Biochemist: The target is a FeoA domain protein from Planctomycetaceae: MRTLRQLGRGETGTVVEVRGEDAVAIRLMEMGITEGESMTFRGAAPLGDPLEFLLRGYHLSLRASEADRVVISES

The starting nanobody, numbered sequentially along its chain, is: QVQLQESGGGLVQAGGSLRLSCAASGTTSIFYMMGWYRQAPGKEREFVAAISDDGIPNYADSVKGRFTISRDNAKNTVYLQMNSLKPEDTAVYYCAVRLDKRIGISGDLYWGQGTQVTVSS

Structure prediction before any mutation:
């Protein structure tokens, strides 16, 4: 299974699900990270964390551990 | 003001090991990211490894499986265990740290003065 953490710079993935039923998973979905959404990886901050993504044209910063919660498909 | 003190560099034969340390002082804050870059003569500075405050490491491909990064948040210290060293690992190793999660390159990053690692064949 691929996750957001595995995207290369400039690559886009389509969200399949957010793993887990804890507060982190709920928070990610409240940020708009839900099934069917396209997310593009923009790059990592210096030292490699956090990771910057685009969702619906706005920037989201995720920890690498959070990005690993988001399962994606290629399209 | 943040001060970084690197130690543990030196001369070692190929196949050997070194452990680098970098202690941060001058703030009571826990650093969000701590890590290492290196620069060999005639080359650009390159990323080696970093570790987040929640303990998630990341590594450059050239060092995966040979180097291990760790940190001690109580001491604000990051360590780089370097095993199976190769002559190609010869460089000045720079400690780098970032205080917060916001993405900002020039305003957020603090650098050490560097420590020389030399791997002889």
């Amino acid at each position: 299974m691929r996750t957001l953490r595995q995207l290369g710079r400039g690559e886009t993935g389509t969200v399949v699900e957010v793993r887990g039923e804890d507060a982190v998973a709920i928070r990610l979905m409240e940020m708009g990270i839900t099934e069917g959404e396209s997310m593009t990886f923009r790059g990592a901050a210096p030292l490699g964390d956090p990771l910057e993504f685009l969702l619906r044209g706005y920037h989201l910063s995720l920890r690498a551990s959070e990005a690993d919660r988001v399962v994606i498909s290629e399209s | 003001q943040v001060q970084l003190q690197e130690s543990g560099g030196g001369l070692v034969q190929a196949g050997g090991s070194l452990r680098l340390s970098c202690a941060a002082s001058g703030t009571t804050s826990i650093f969000y990211m701590m890590g290492w870059y290196r620069q060999a003569p005639g080359k650009e500075r390159e990323f080696v490894a970093a570790i987040s405050d929640d303990g998630i490491p990341n590594y450059a491909d050239s060092v995966k499986g040979r180097f291990t990064i760790s940190r001690d948040n109580a001491k604000n210290t990051v360590y780089l265990q370097m095993n199976s060293l190769k002559p190609e690992d010869t460089a000045v190793y720079y400690c780098a740290v970032r205080l917060d999660k916001r993405i900002g390159i020039s305003g957020d990053l603090y650098w050490g003065q560097g420590t020389q690692v030399t791997v002889s064949s």

Structural biologist: Every structure and outcome here comes from a prediction model, with nothing measured in a lab.

Biochemist: What does p.Gly35Tyr do in the binder's CDR1?

Structural biologist: It gives a predicted loss against the starting design, which stays. Neither can be placed reliably on the target, so contacts offer no explanation.

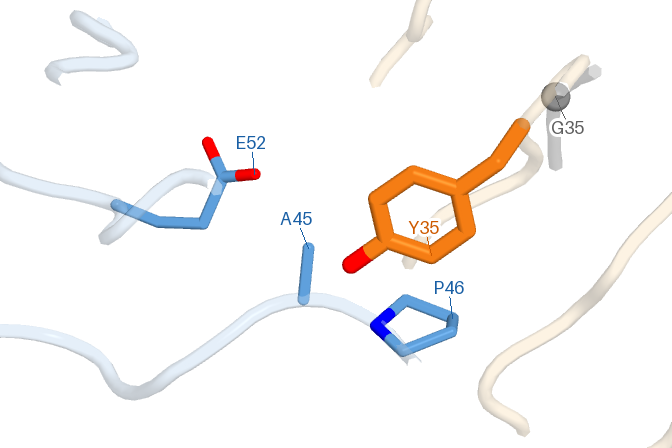
Overlay of p.Gly35Tyr near target Ala45, Pro46 and Glu52, with the old side chain gray, the new one orange and target residues blue, as in all close-ups. The close-ups each come from a single predicted structure, whose polar contacts are dashed; a bond that most other predictions lack is treated as absent in the text.

Biochemist: And p.Gly35Trp/p.Leu109Ile, in CDR1 and CDR3?

Structural biologist: Predicted binding is again weaker than the start, and the placement remains uncertain. Both losing variants put an aromatic ring at binder position 35, so room there may be limited.

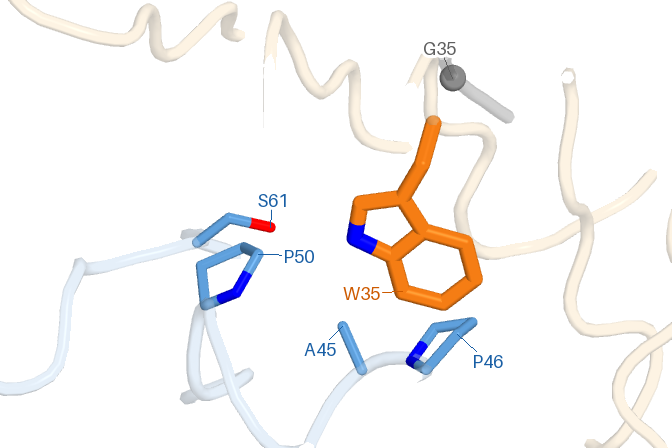
Overlay of p.Gly35Trp near target Ala45, Pro46, Pro50 and Ser61.

Biochemist: What about p.Arg98Gln/p.Ser106Ala, both in CDR3?

Structural biologist: A large predicted gain makes this the best design so far. A credible complex emerges, with binder Gln98 against target Pro50 and binder Ala106 grazing target Pro50 and Ser61. Neutral glutamine may suit the proline ring better than charged arginine, but the edits' effects cannot be separated.

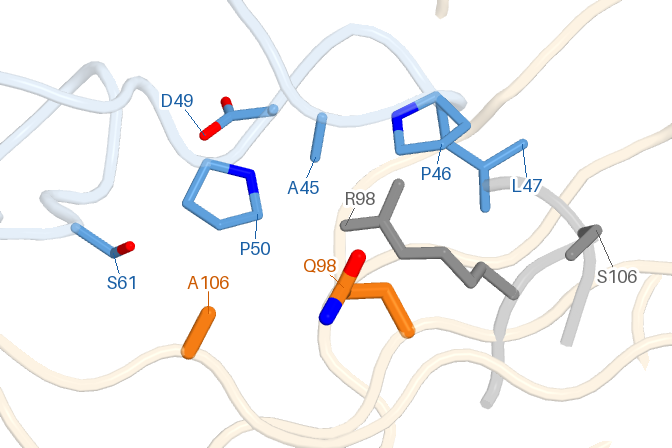
Close-up of p.Arg98Gln/p.Ser106Ala with target Pro46, Leu47, Asp49, Pro50 and Ser61.

Biochemist: Building on that, p.Tyr32Trp/p.Ala50Asn/p.Arg102Leu/p.Leu109Trp?

Structural biologist: Predicted binding is much weaker, and the placement becomes unreliable. Beforehand, binder Tyr32 hydrogen-bonds to target Asp49 and lies against Pro50 and Arg63, while binder Ala50 and Leu109 meet target Leu47 and Pro46, respectively. Bulk or polarity may disrupt that fit, outweighing any benefit of removing binder Arg102's charge near target Arg27.

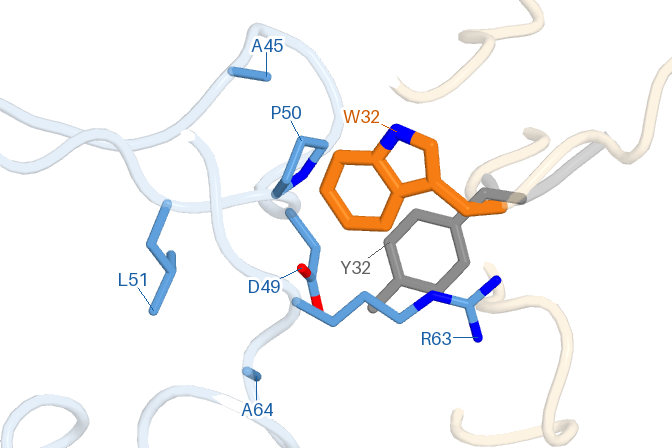
Overlay of p.Tyr32Trp near target Asp49, Pro50 and Arg63.

Biochemist: How does p.Ile103Leu/p.Gly104Asn fare in CDR3?

Structural biologist: It is a predicted loss. Binder residue 103 trades target Val24, Arg27, Leu28 and Glu66 for Glu52. Binder Asn104 lacks glycine's backbone hydrogen bond to target Ser61, and binder Gln98 leaves target Pro50. The loop probably sits less well.

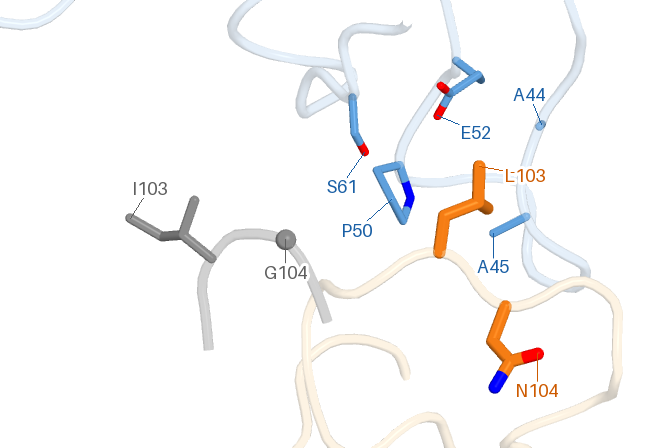
Overlay of p.Ile103Leu/p.Gly104Asn near target Pro50, Glu52 and Ser61.

Biochemist: And p.Met33Ile/p.Lys101Val/p.Gly104Phe/p.Ile105Val?

Structural biologist: The predicted loss is large, with no dependable complex left. Binder Lys101 and Ile105 make little or no contact beforehand, whereas Met33 rests against target Leu47 and Asp49, and binder Gly104 bonds to target Ser61. Those latter positions are likelier suspects, though neither is isolated.

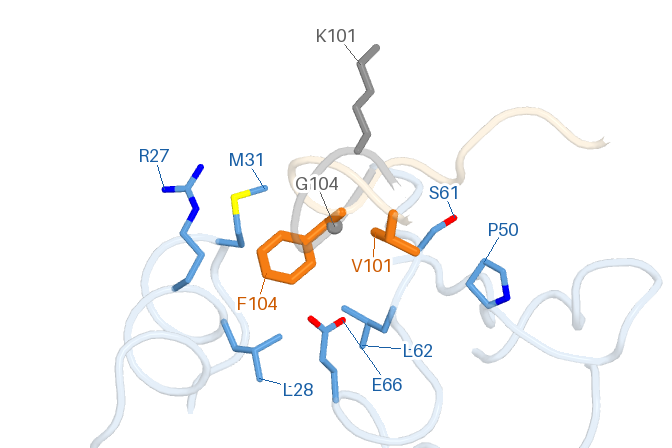
Close-up of p.Gly104Phe/p.Lys101Val with target Met31, Pro50, Ser61 and Leu62.

Biochemist: What happens with p.Ile105Thr alone, in CDR3?

Structural biologist: Predicted binding is stronger, and this becomes the best design so far. Isoleucine grazes target Ser61 and threonine only brushes target Pro46, but the whole binder shifts. Its Asp54 gains a salt bridge to target Arg63 and a hydrogen bond to Ser65, and its Pro57 backbone bonds to target Arg5.

Binder Asp100, Gln98 and Ile103 release target Arg63, Pro50 and Val24, respectively. The benefit of the smaller, polar side chain seems indirect.

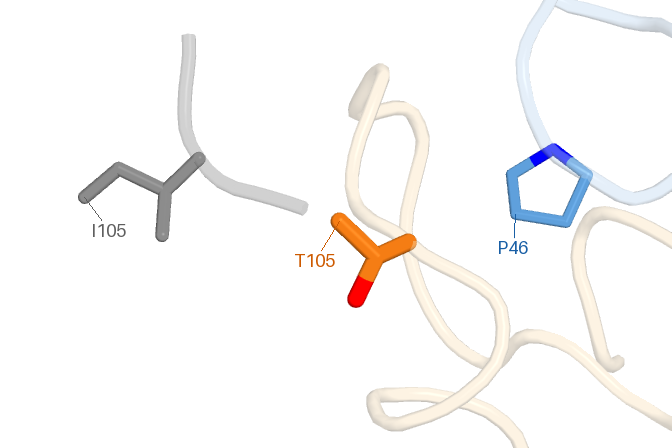
Overlay of p.Ile105Thr near target Pro46.

Biochemist: With Thr105 in place, what does p.Tyr32Met do in CDR1?

Structural biologist: It brings a large predicted loss. Methionine still lies against target Asp49, Pro50 and Arg63, but has no hydroxyl to bond to Asp49. The binder shifts, losing the bonds from its Asp54 and Pro57, while its Asp100 regains target Arg63. Tyrosine may stabilize the previous arrangement.

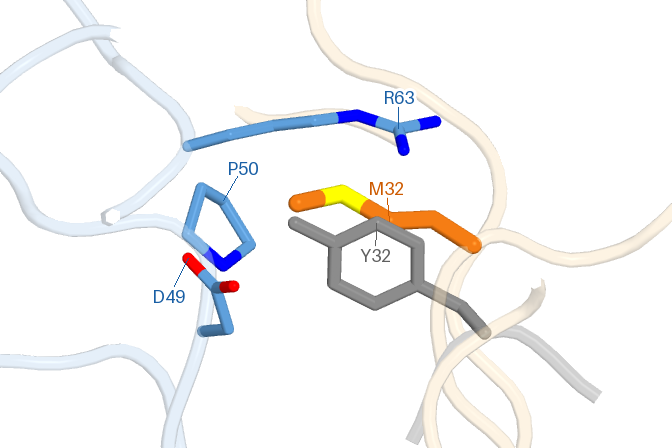
Close-up of p.Tyr32Met with target Asp49, Pro50 and Arg63.

Biochemist: And p.Lys101Val by itself, in CDR3?

Structural biologist: Binding is predicted to weaken. Binder Lys101 now reaches target Pro50 and Arg63 and hydrogen-bonds to the Ser61 backbone; valine touches Pro50 and Ser61 but cannot supply that side-chain bond. The binder moves, regaining its Asp100 salt bridge and Gly104 backbone bond, which apparently fail to offset losing its Asp54 and Pro57 bonds.

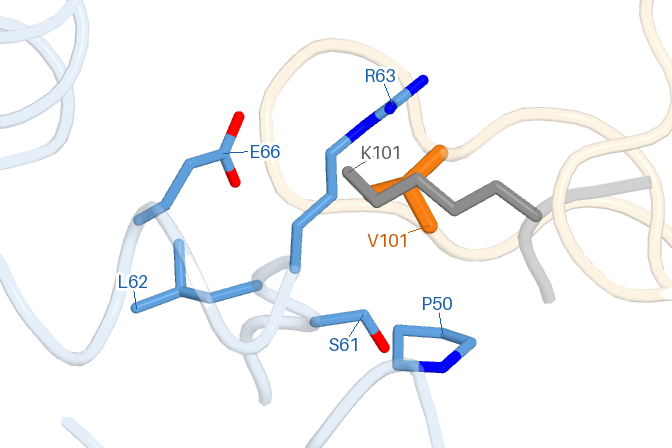
Close-up of p.Lys101Val with target Pro50, Ser61 and Arg63.

Biochemist: What about p.Thr105Val?

Structural biologist: That is a predicted loss. Valine has threonine's shape without its hydroxyl, and skims target Ser61 as isoleucine does. Binder Asp100 returns to target Arg63 and binder Ile103 to target Val24 and Arg27, while the binder's Asp54 and Pro57 bonds disappear. This suggests that polarity at 105 matters more than size.

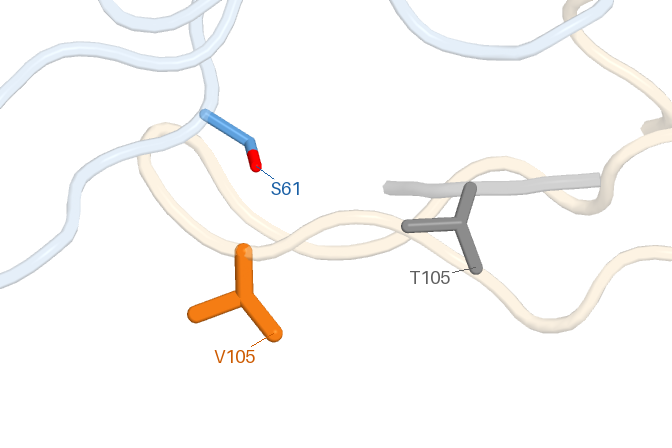
Overlay of p.Thr105Val near target Ser61.

Biochemist: How about p.Tyr32Phe/p.Lys101Asn/p.Arg102Gly/p.Gly104Leu?

Structural biologist: Predicted binding falls sharply. Binder Phe32 keeps tyrosine's neighbours without bonding to target Asp49, binder Asn101 has no lasting contact, and Gly102 only skims target Ser61. The binder shifts and its Leu104 and Ile103 reach target Met31, but its Asp54 and Pro57 bonds go. The new nonpolar contacts seem poor compensation.

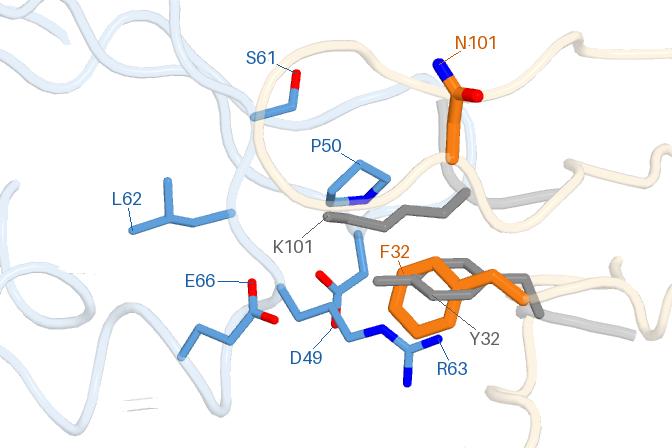
Close-up of p.Tyr32Phe/p.Lys101Asn with target Asp49, Pro50, Ser61 and Arg63.

Biochemist: And p.Asp54Ser/p.Gly104Asp/p.Thr105Arg/p.Leu109Phe?

Structural biologist: A large predicted loss follows, and the binder cannot be located with confidence. Although replacing its Asp54 removes a like charge near target Asp49, it also removes the salt bridge to Arg63. Binder Thr105 goes too, and phenylalanine may fit target Pro46 and Leu47 less well than leucine. Any of the edits could contribute.

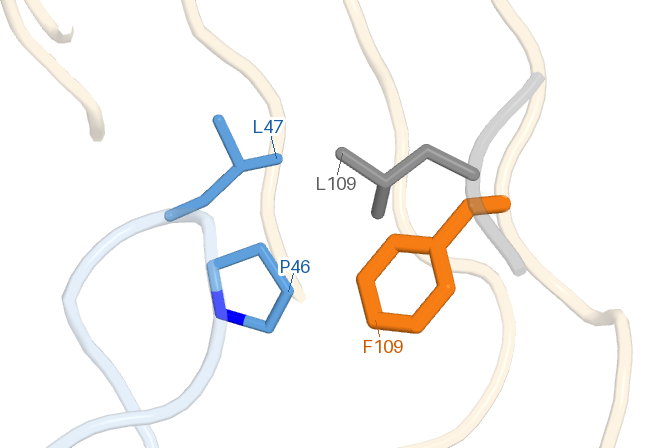
Overlay of p.Leu109Phe near target Pro46 and Leu47.

Biochemist: What does p.Tyr32Met/p.Ile103Arg give?

Structural biologist: Much weaker predicted binding, with no trustworthy placement. The binder gives up tyrosine's bond to target Asp49 and replaces the isoleucine lying against target Pro50 and Glu52. Since p.Tyr32Met alone loses heavily, arginine's share is unclear.

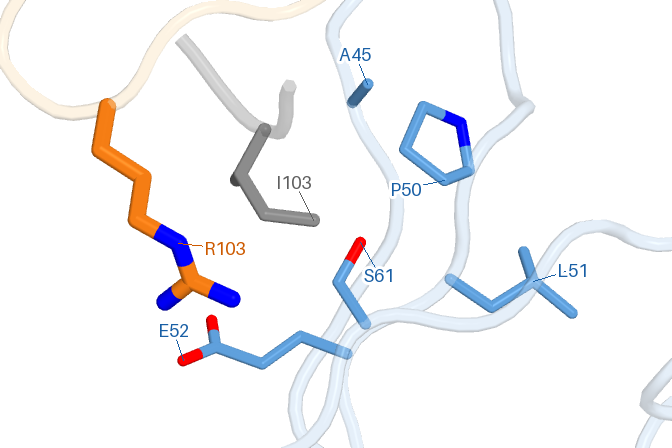
Overlay of p.Ile103Arg near target Pro50, Glu52 and Ser61.

Biochemist: And p.Tyr32Met/p.Lys101Val/p.Arg102Leu/p.Ile103Arg?

Structural biologist: This is a predicted gain, and all these edits enter the best design so far. Binder Met32 covers target Asp49, Pro50 and Arg63, while binder Val101 nestles against target Pro50, Ser61 and Leu62. Binder Leu102 has no persistent contact, and Arg103 just brushes target Met31.

The binder shifts, its Gln98, Asp100 and Gly104 regaining target Pro50, Arg63 and Ser61, respectively. It loses its Asp54 bonds and its Phe47 contact with target Leu47. Since p.Tyr32Met and p.Lys101Val each lose alone, the edits appear to depend on one another, in a way the contacts don't fully explain.

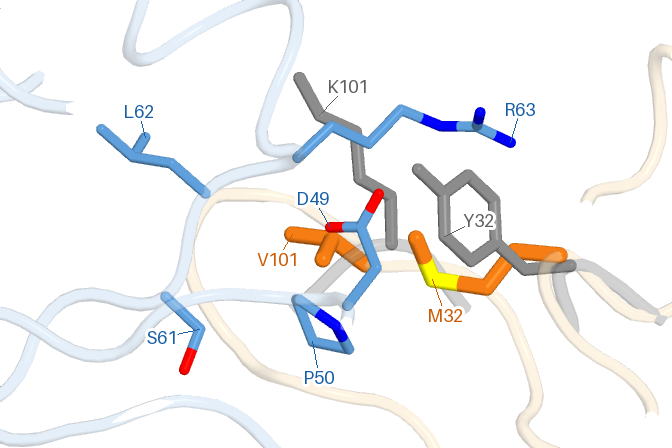
Overlay of p.Lys101Val/p.Tyr32Met near target Asp49, Pro50, Ser61, Leu62 and Arg63.

Biochemist: From there, what does p.Ala50Pro do in CDR2?

Structural biologist: It causes a large predicted loss and leaves the placement uncertain. Binder Ala50 sits against target Leu47. Proline constrains the backbone and lacks an amide hydrogen, so it may distort the strand supporting that contact.

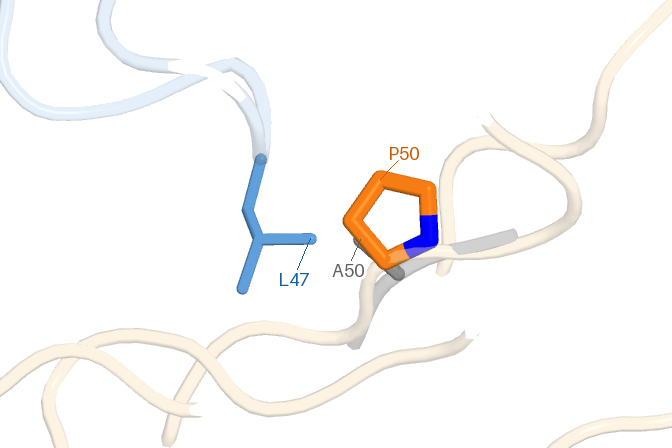
Overlay of p.Ala50Pro near target Leu47.

Biochemist: And p.Met33Ile alone, in CDR1?

Structural biologist: Predicted binding is far weaker, again without a reliable complex. Binder Met33 lies along target Leu47 and Asp49. Isoleucine is also hydrophobic, but shorter and branched near the backbone, so methionine's reach and flexibility probably matter.

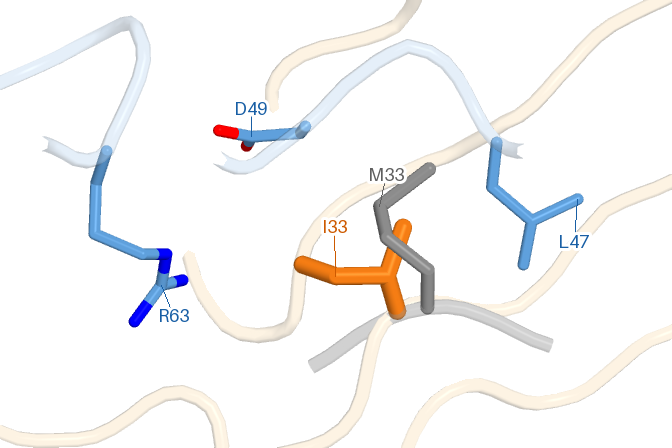
Close-up of p.Met33Ile with target Leu47, Asp49 and Arg63.

Biochemist: What about p.Gly104Glu/p.Ala106Pro in CDR3?

Structural biologist: The pair gives a predicted loss. Binder Glu104 keeps the backbone bond to target Ser61 and adds contact with Met31 and Leu60, while binder Pro106 presses against target Ser61. These contacts don't explain the loss; charge beside nonpolar residues or a stiffer loop might.

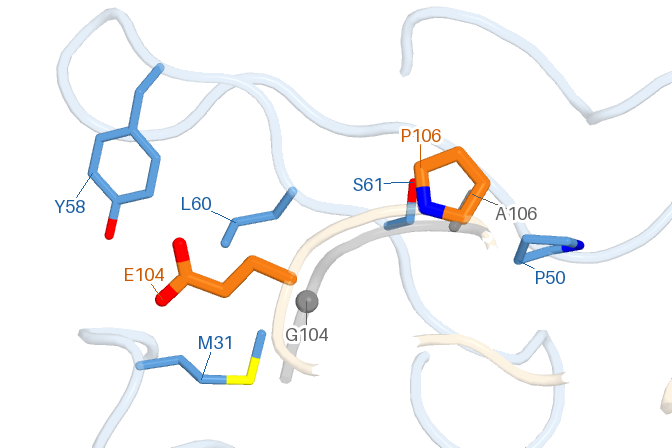
Close-up of p.Gly104Glu/p.Ala106Pro with target Met31, Leu60 and Ser61.

Biochemist: And p.Met32Tyr/p.Met33Gln/p.Gln98Tyr/p.Gly107Pro?

Structural biologist: Predicted binding drops steeply, and no convincing complex remains. Binder residues 32, 33 and 98 all contact the target's Leu47 to Pro50 stretch beforehand, so added bulk or polarity may spoil the fit. Binder Gly107 has no stable contact, but proline could bend CDR3 unfavorably. No single cause is isolated.

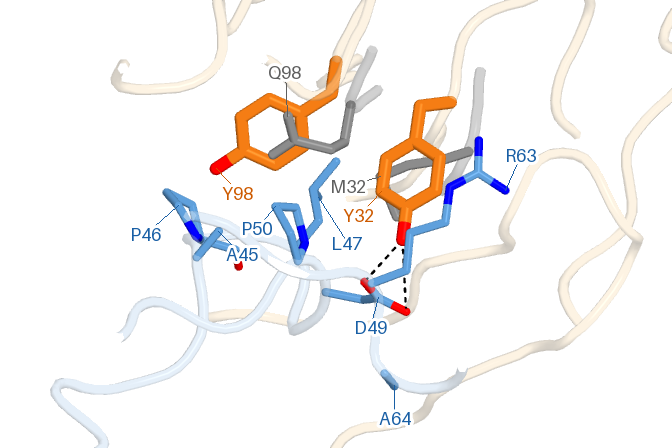
Close-up of p.Met32Tyr/p.Gln98Tyr with target Leu47, Asp49, Pro50 and Arg63.

Biochemist: Which design is best overall?

Structural biologist: The one carrying p.Tyr32Met/p.Arg98Gln/p.Lys101Val/p.Arg102Leu/p.Ile103Arg/p.Ile105Thr/p.Ser106Ala. Its predicted binding is much stronger than the start's, though confidence in the interface is only moderate. Its sequence is: QVQLQESGGGLVQAGGSLRLSCAASGTTSIFMMMGWYRQAPGKEREFVAAISDDGIPNYADSVKGRFTISRDNAKNTVYLQMNSLKPEDTAVYYCAVQLDVLRGTAGDLYWGQGTQVTVSS

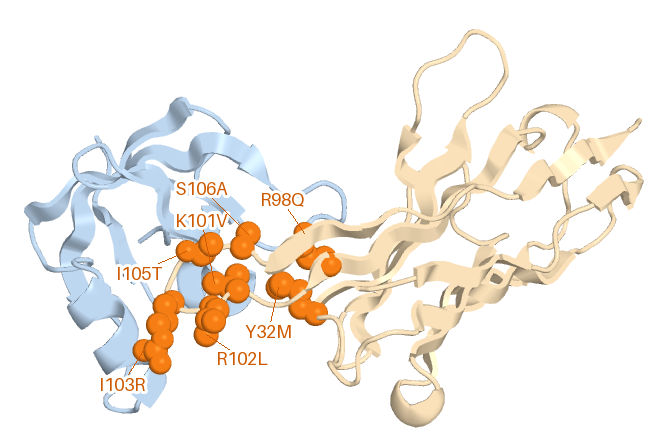
The final complex, with the target pale blue, the binder pale orange and side chains differing from the start as orange spheres.

Biochemist: What does this target want from a binder?

Structural biologist: The predictions favor a close, largely nonpolar fit around the target's Pro46 to Pro50 loop. Target Leu47 meets binder Met33, Ala50 and Ala96, along with Tyr37 and Leu109. Those last two and binder Trp111 cover target Pro46, whose backbone also hydrogen-bonds to binder Tyr37. Target Pro50 takes uncharged side chains: binder Met32, Gln98 and Val101.

Nearby, the predictions favor acidic partners for target Arg63, here binder Asp53 and Asp100, and a backbone bond from binder Gly104 to the target's strand at Ser61. Polar threonine is preferred at binder position 105, at least where compared directly.

They disfavor isoleucine at binder position 33, proline at 50 and, in the starting design, aromatic rings at 35. Every variant replacing binder Gly104 also loses, though always alongside other edits. Binder Met32 and Val101 are favored only in combination with the neighbouring CDR3 edits, so neither should be copied on its own.